# Side-chain replacements in a minibinder against a DUF3486 family protein

The site on this DUF3486 family protein from Desulfovibrionaceae posed a mixed chemical problem. Its largely helical surface placed leucine, valine and methionine beside charged and polar groups, so a binder had to cover nonpolar side chains without stranding the charges around them. All structures and binding effects described here were computed, and however plausible, none was measured.

Target sequence: MGRKSTLRRLPPEIQNEINRILSEGRLTLDELLEHLRGIGVEGVSRSALGRQKQKIDKVAAKLRQSREITSALVRELGEDSTAGEQGRLLVETLRGMVYDHLQECIDEGAPVDPKNLMTLARALKDMAQATRMSQDYELKLKEEARREAERKVEEAASRAAAQSAGLTPEQALERMKAIYRGEA

Starting binder sequence: SKEIEEFEEELMEDIEIAVSLGFSKQEIKSLVIANLIDKAKEIKGDEELEKELVEKIEEIKEKLDKILSQ

The predicted pose of the binder on its target:
Amino acid sequence: MGRKSTLRRLPPEIQNEINRILSEGRLTLDELLEHLRGIGVEGVSRSALGRQKQKIDKVAAKLRQSREITSALVRELGEDSTAGEQGRLLVETLRGMVYDHLQECIDEGAPVDPKNLMTLARALKDMAQATRMSQDYELKLKEEARREAERKVEEAASRAAAQSAGLTPEQALERMKAIYRGEA
Amino acid sequence: SKEIEEFEEELMEDIEIAVSLGFSKQEIKSLVIANLIDKAKEIKGDEELEKELVEKIEEIKEKLDKILSQ
Repeated sequence: MGRKSTLRRLPPEIQNEINRILSEGRLTLDELLEHLRGIGVEGVSRSALGRQKQKIDKVAAKLRQSREITSALVRELGEDSTAGEQGRLLVETLRGMVYDHLQECIDEGAPVDPKNLMTLARALKDMAQATRMSQDYELKLKEEARREAERKVEEAASRAAAQSAGLTPEQALERMKAIYRGEA
Repeated sequence: SKEIEEFEEELMEDIEIAVSLGFSKQEIKSLVIANLIDKAKEIKGDEELEKELVEKIEEIKEKLDKILSQ
């Protein structure tokens, strides 16, 4: 029934109460319906509560996993050598977010398992190394592309000089390079 | 795109659930990062979606900061 739960139309305090009760698991869905009727809430279906419970359970599972997964996911992202420019930008953006998040956890003294802290510190070091390697590789690719463009300009200038009377190939090449760079 | 908009909508809903359940700021930020990484893996190789997700991330960060600052 659509993309939005009917529960989202309820007042925020009622939504929070429903979420809290579903998370605690102390009431069956039928008992929760009776509770809601007892406080004057109508129009909530058992199936809507069931879907909400599934959503809550999924969020809780993701939260438990996120402490363990972040370092593994950072390593997996750092090994991608086939990404295009947008893919590399996305990876670098996410690495920055992970770096910032880990730094905040350290700065705020968040209760982090010592093993997890060591894993996070290694992930930060690996990300810094991978970022430098990725940037160096991009610089090499850009330099190679620039050299290829200059070679093509030289070839075009030599061809143009052969067709045009009055200029040496060297003079034609210098004029073409000046035009390409915007100096003419 | 519709795909990135649906992802964001679901993510914001998950954040609201985590807040209502009393999870810490760090836990909620970890949740957001994990979902972004999962989405990045799903759309890997699609340059248009990857570009769109990069642009959307700033909006998501701003919304998250507002929610967590109360």

The 70-residue binder began with helix 1 against target I56 and V59, helix 2 along a stretch including target L94, M97 and H101, and helix 3 against target Q86, L89 and L90. Each variant was made from the running best and compared with it.

## V54T

Binder V54, in helix 3, packed against target L89 and L90. With threonine there, predicted affinity was higher, and the variant became the running best. T54 kept only the L89 contact, while binder L21 gained target I56 and binder N35 lost its hydrogen bond to target K62. Threonine adds a hydroxyl to a valine-like shape, but these contacts did not explain the gain.

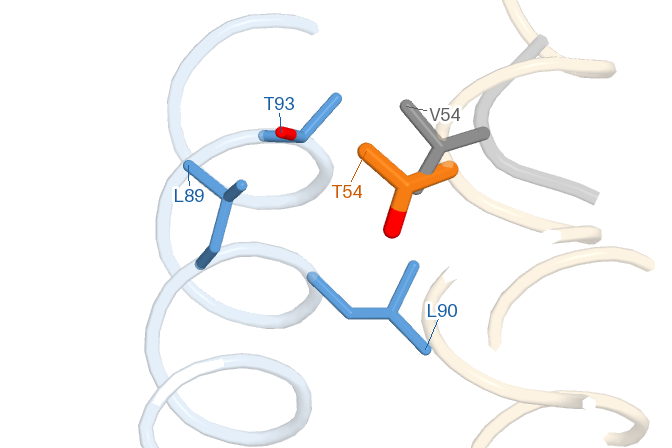
V54T near target L89, L90 and T93, with the old side chain gray, the new one orange and target residues blue. Only one of the repeated predictions is pictured each time, with dashes for its possible hydrogen bonds; the text counts only contacts that most of the models share.

## L36V

Binder L36, in helix 2, lay against target L94 and M97. The valine variant underperformed by a wide margin in silico and was discarded. No reliable binding pose emerged. Valine is shorter and less suited to a helix, so it may have left this nonpolar patch poorly filled.

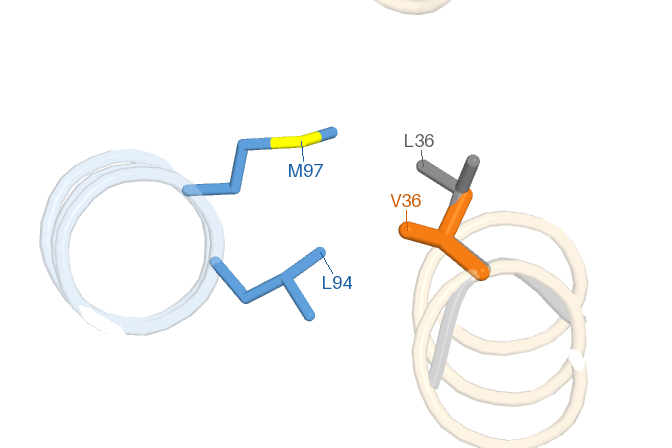
L36V near target L94 and M97, with the variant overlaid on the earlier pose.

## Q26Y

Binder Q26, early in helix 2, touched target H101, C105 and A110 and hydrogen-bonded to E108. Tyrosine was computed to be unfavorable and was not kept. Y26 retained those partners and added target E104 and a backbone hydrogen bond to H101, while binder K25 formed salt bridges with target E104 and E108. The richer interface gave no evident reason for the decline.

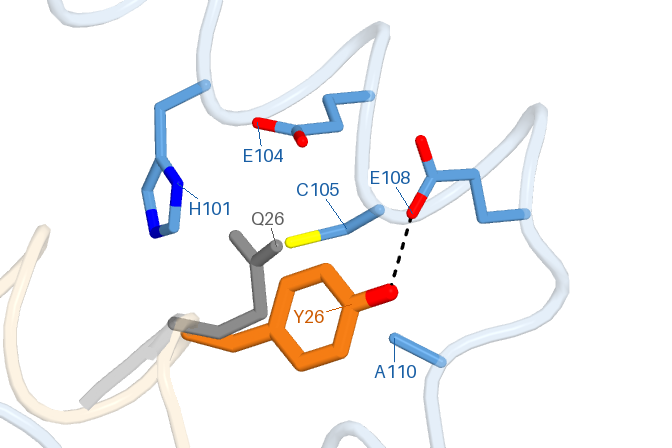
Q26Y near target H101, E104, C105, E108 and A110.

## I33L+E50A

Binder I33, in helix 2, packed on target M97, V98 and H101. Binder E50, in helix 3, touched target Q86, G87 and L90 and hydrogen-bonded to the G87 backbone. Predicted affinity was lower for the pair, which was dropped. L33 kept the same partners, but A50 reached only Q86, and binder E47 took over the G87 bond. Lost packing at position 50 was a plausible cause, although neither replacement was tested alone.

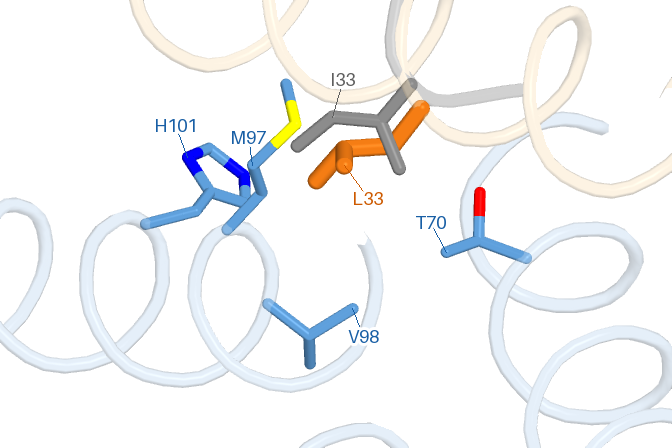
I33L near target T70, M97, V98 and H101.

## E10P+L36F

Binder E10, in helix 1, had no persistent target contact, whereas L36 rested on target L94 and M97. This variant underperformed in silico and was set aside. P10 also lacked a partner and F36 kept the leucine's, but binder T54 and I57 lost target L89 and T93, respectively. The larger ring may have displaced helix 3, or proline may have disturbed helix 1.

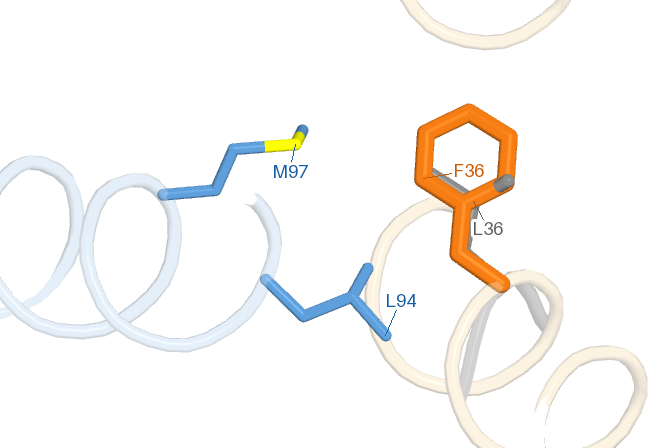
L36F near target L94 and M97.

## S30W+I37L+K44R

In binder helix 2, S30 hydrogen-bonded to target H101 and I37 touched target L73. Binder K44, in the following loop, only grazed target T82. The combination outperformed the running best in silico and replaced it.

W30 preserved the H101 bond and packed against target R67, H101, L102, C105 and L120. L37 reached target T70, V74 and L94 as well as L73, and R44 lay on target L77 with a salt bridge to D80. Binder N35 also regained its bond to target K62. The broad indole ring and differently branched leucine probably covered nonpolar surface more fully, though their contributions were not separated.

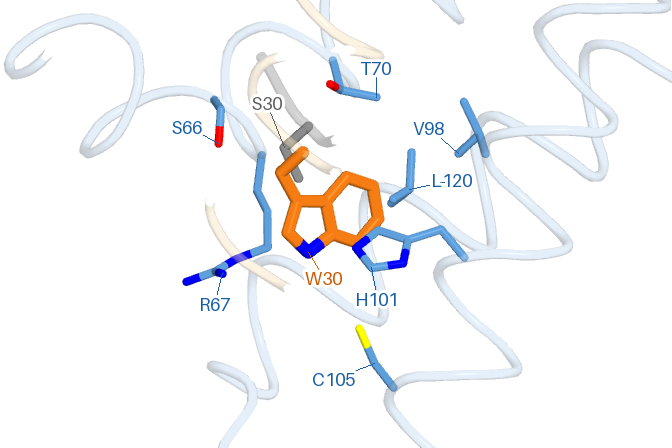
S30W near target R67, H101, C105 and L120.

## L21K

Binder L21, in helix 1, contacted target N19 and I56. Lysine was computed to be strongly unfavorable and was rejected. K21 found no steady partner and the binder shifted, losing the salt bridge from its E13 to target K55 and the packing of its D14 on target V59. A charge may have been poorly accommodated where leucine had covered I56.

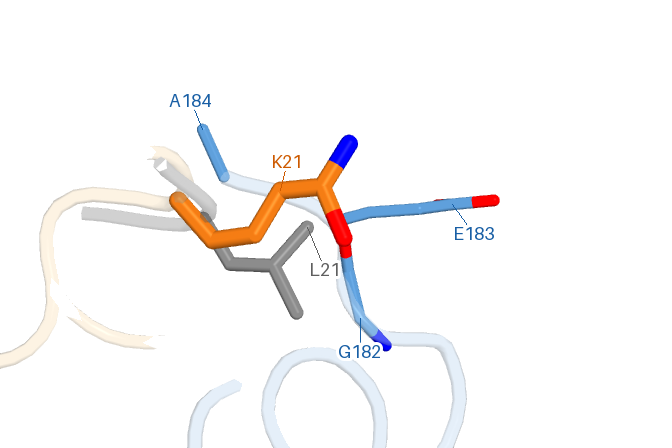
L21K near target G182, E183 and A184, with the old binder overlaid on the new pose.

## E9L+Q26V+E47Y

Binder E9, in helix 1, had no lasting target contact. Binder Q26 touched target H101 and C105 and hydrogen-bonded to H101 and E108, while binder E47, in helix 3, touched target Q86. Predicted affinity was essentially unchanged, so the running best stood. L9 remained unengaged, Y47 stayed on Q86, and V26 gave up only the E108 bond. Binder T54 gained a hydrogen bond to target Q86 as binder E50 lost packing on Q86 and G87. The E108 bond appeared dispensable, unless other changes compensated.

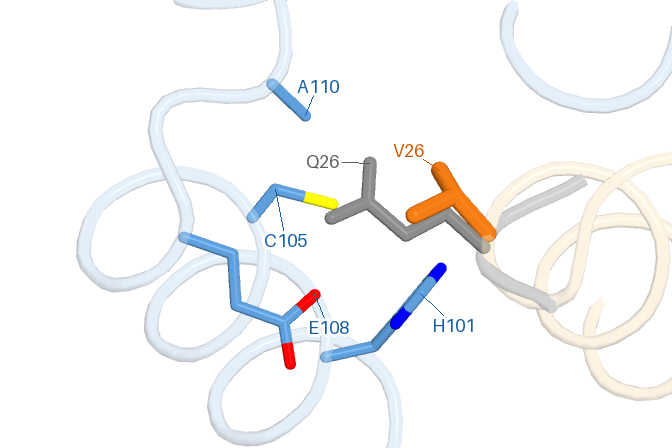
Q26V near target H101, C105, E108 and A110.

## A40Y

Binder A40, late in helix 2, sat against target L90. With tyrosine, predicted affinity was much lower, and alanine was retained. The complex could not be modelled with confidence. A space suited to a methyl group probably had no room for an aromatic ring.

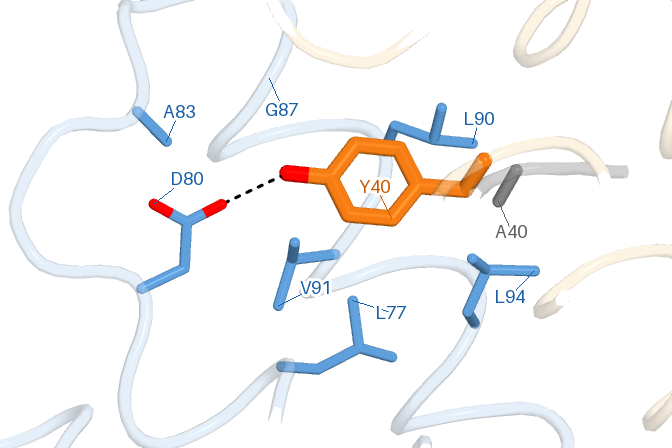
A40Y near target L77, D80, L90 and L94.

## E10Y+I17G

In binder helix 1, E10 now brushed target M1 and K55, and I17 packed on target K55, I56 and V59. The pair underperformed severely in silico and was abandoned. In a shifted pose, Y10 met target R132, G17 had no stable partner, and binder E13, D14 and S20 lost contacts with target K55, V59 and N19, respectively. Glycine removes a nonpolar side chain and loosens helices, making it the likelier, though unproven, cause.

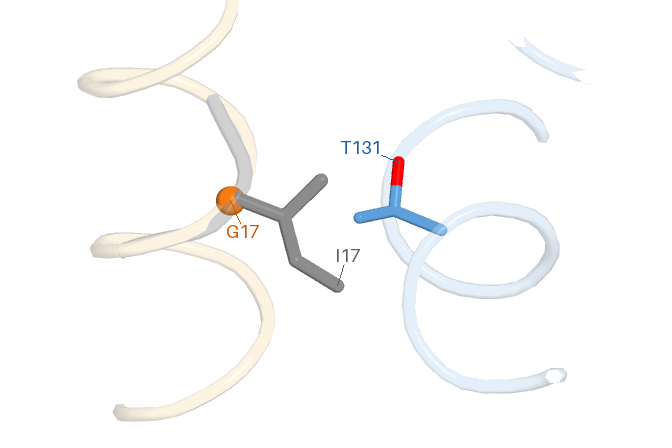
I17G near target T131, with the old binder overlaid on the new pose.

## E13D+Q26N+E27Y

Binder E13, in helix 1, formed salt bridges with target R8 and K55. In binder helix 2, Q26 engaged target H101, C105 and E108, and E27 lightly touched target L63 and S66. The set was computed to be highly unfavorable and was not adopted. D13 and Y27 held no steady contacts, and N26 kept only H101. Aspartate and asparagine are each a methylene shorter than the residues they replaced, so lost reach may have mattered, but no single replacement could be blamed.

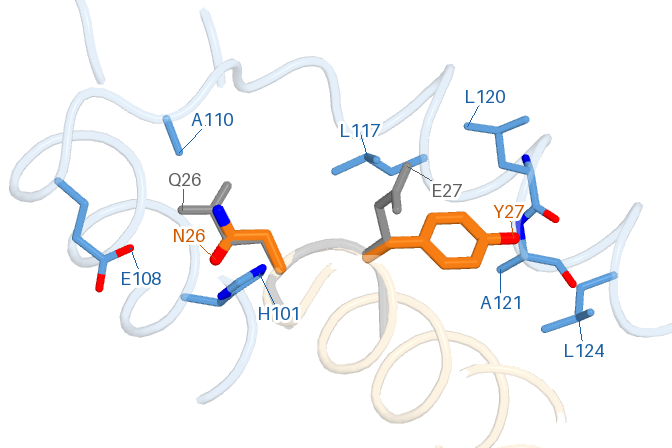
Q26N and E27Y near target H101, E108, L117 and L120, with the old binder overlaid on the new pose.

## R44K

Binder R44 packed on target L77 and D80 and formed a salt bridge with the latter. Returning to lysine was computed to be roughly neutral, and arginine stayed. K44 lost L77 but kept the salt bridge, suggesting that either cation served. The earlier gain from S30W+I37L+K44R therefore probably arose mainly at position 30, position 37 or both.

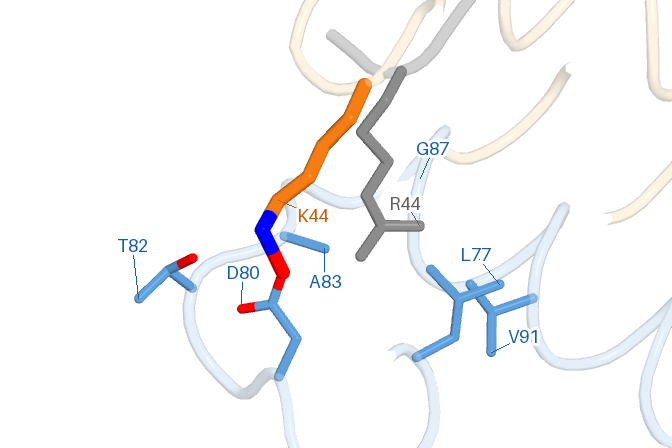
R44K near target L77, D80 and T82.

## L21Y

Binder L21, still against target N19 and I56, was replaced with tyrosine. The variant underperformed markedly in silico, leaving the running best intact. No trustworthy pose was obtained. Together with the lysine result, this suggested that the position favored a compact nonpolar side chain over longer ones with polar ends.

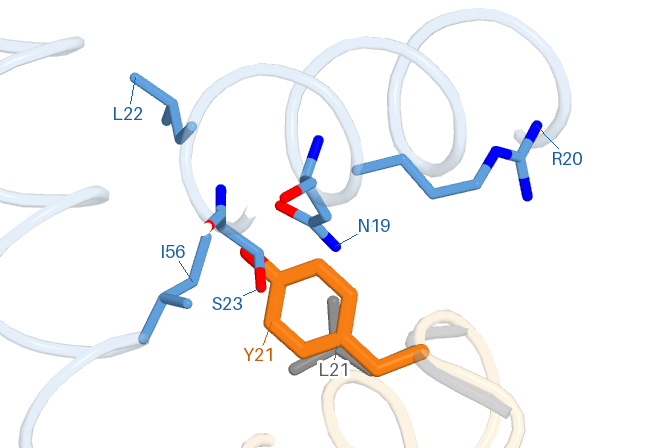
L21Y near target N19, R20, S23 and I56, with the variant overlaid on the earlier pose.

## K29H+I57V

Binder K29, in helix 2, touched target H101 and formed a salt bridge with E104. Binder I57, in helix 3, packed on target T93 and L94. Predicted affinity was far lower, and neither replacement was carried forward. The pose was too uncertain to assign contacts. Histidine is shorter than lysine and mostly uncharged, and valine is smaller than isoleucine, so ion pairing, packing or both may have suffered.

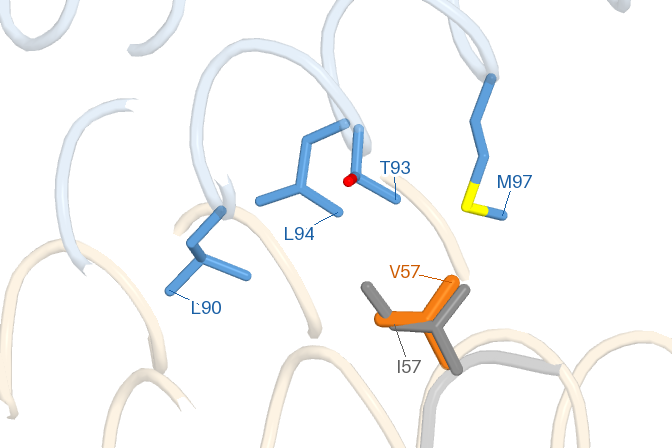
I57V near target L90, T93, L94 and M97, with the variant overlaid on the earlier pose.

## F23Y+A34S

Binder F23, in the loop after helix 1, rested on target L63, and binder A34, in helix 2, touched target S66 and I69. The pair was computed to be favorable and became the running best. Both new residues kept the same partners. Each added a hydroxyl, but no new hydrogen bond to the target appeared, leaving the gain unexplained.

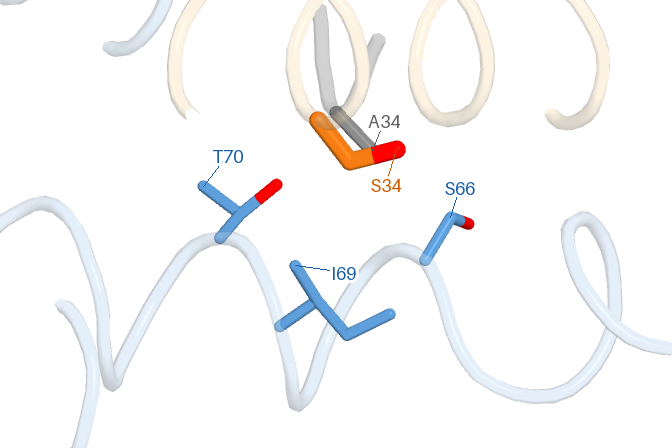
A34S near target S66, I69 and T70.

## D38Q

Binder D38, in helix 2, made only marginal contact with target L73. Glutamine performed about equally in silico and was not retained. Q38 likewise just skimmed L73, so length and charge seemed to matter little at this peripheral position.

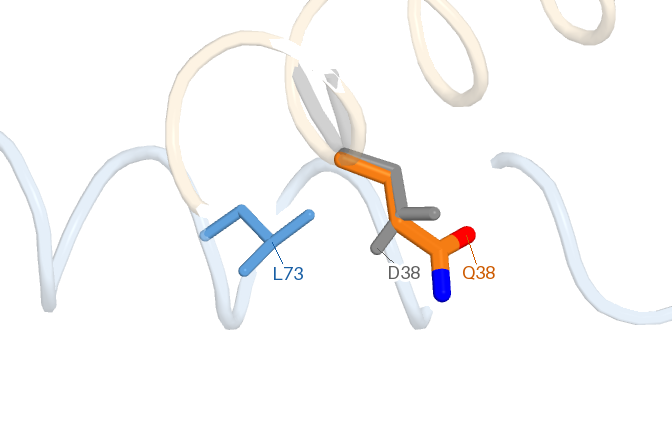
D38Q near target L73.

## Final design and preferences of the target

The best design overall carried F23Y+S30W+A34S+I37L+K44R+V54T. Its predicted affinity was much higher than that of the starting binder, and its interface was modelled with confidence.

Final binder sequence: SKEIEEFEEELMEDIEIAVSLGYSKQEIKWLVISNLLDKAKEIRGDEELEKELTEKIEEIKEKLDKILSQ

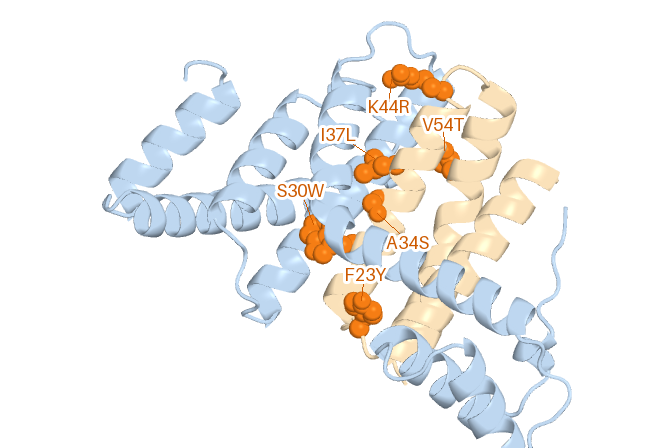
The final complex, with the target pale blue, the binder pale orange and side chains that differ from the start as orange spheres.

The predictions favored closely fitted nonpolar packing along binder helix 2: tryptophan at 30 against target H101, L102 and L120, leucine at 36 against L94 and M97, leucine at 37 against L73 and V74, and a small alanine at 40 against L90. Binder I17 and L21 held helix 1 near target I56, V59 and N19, while binder I33 and I57 covered target M97 and L94, respectively. Around this core, the favored design placed glutamate at 13 for target K55, lysine at 29 for target E104, a cation at 44 for target D80, and glutamate at 50 by the target G87 backbone. Hydroxyl-bearing residues suited binder positions 23, 34 and 54, for unclear reasons. Apart from positions 21, 36, 40, 44 and 54, these preferences rested on combined replacements.

The predictions argued against tyrosine at binder positions 21, 26 or 40, lysine at 21 and valine at 36. Less certainly, they disfavored proline or glycine in helix 1 and shorter side chains at 13, 29, 50 or 57. Extra contacts alone did not ensure higher predicted affinity.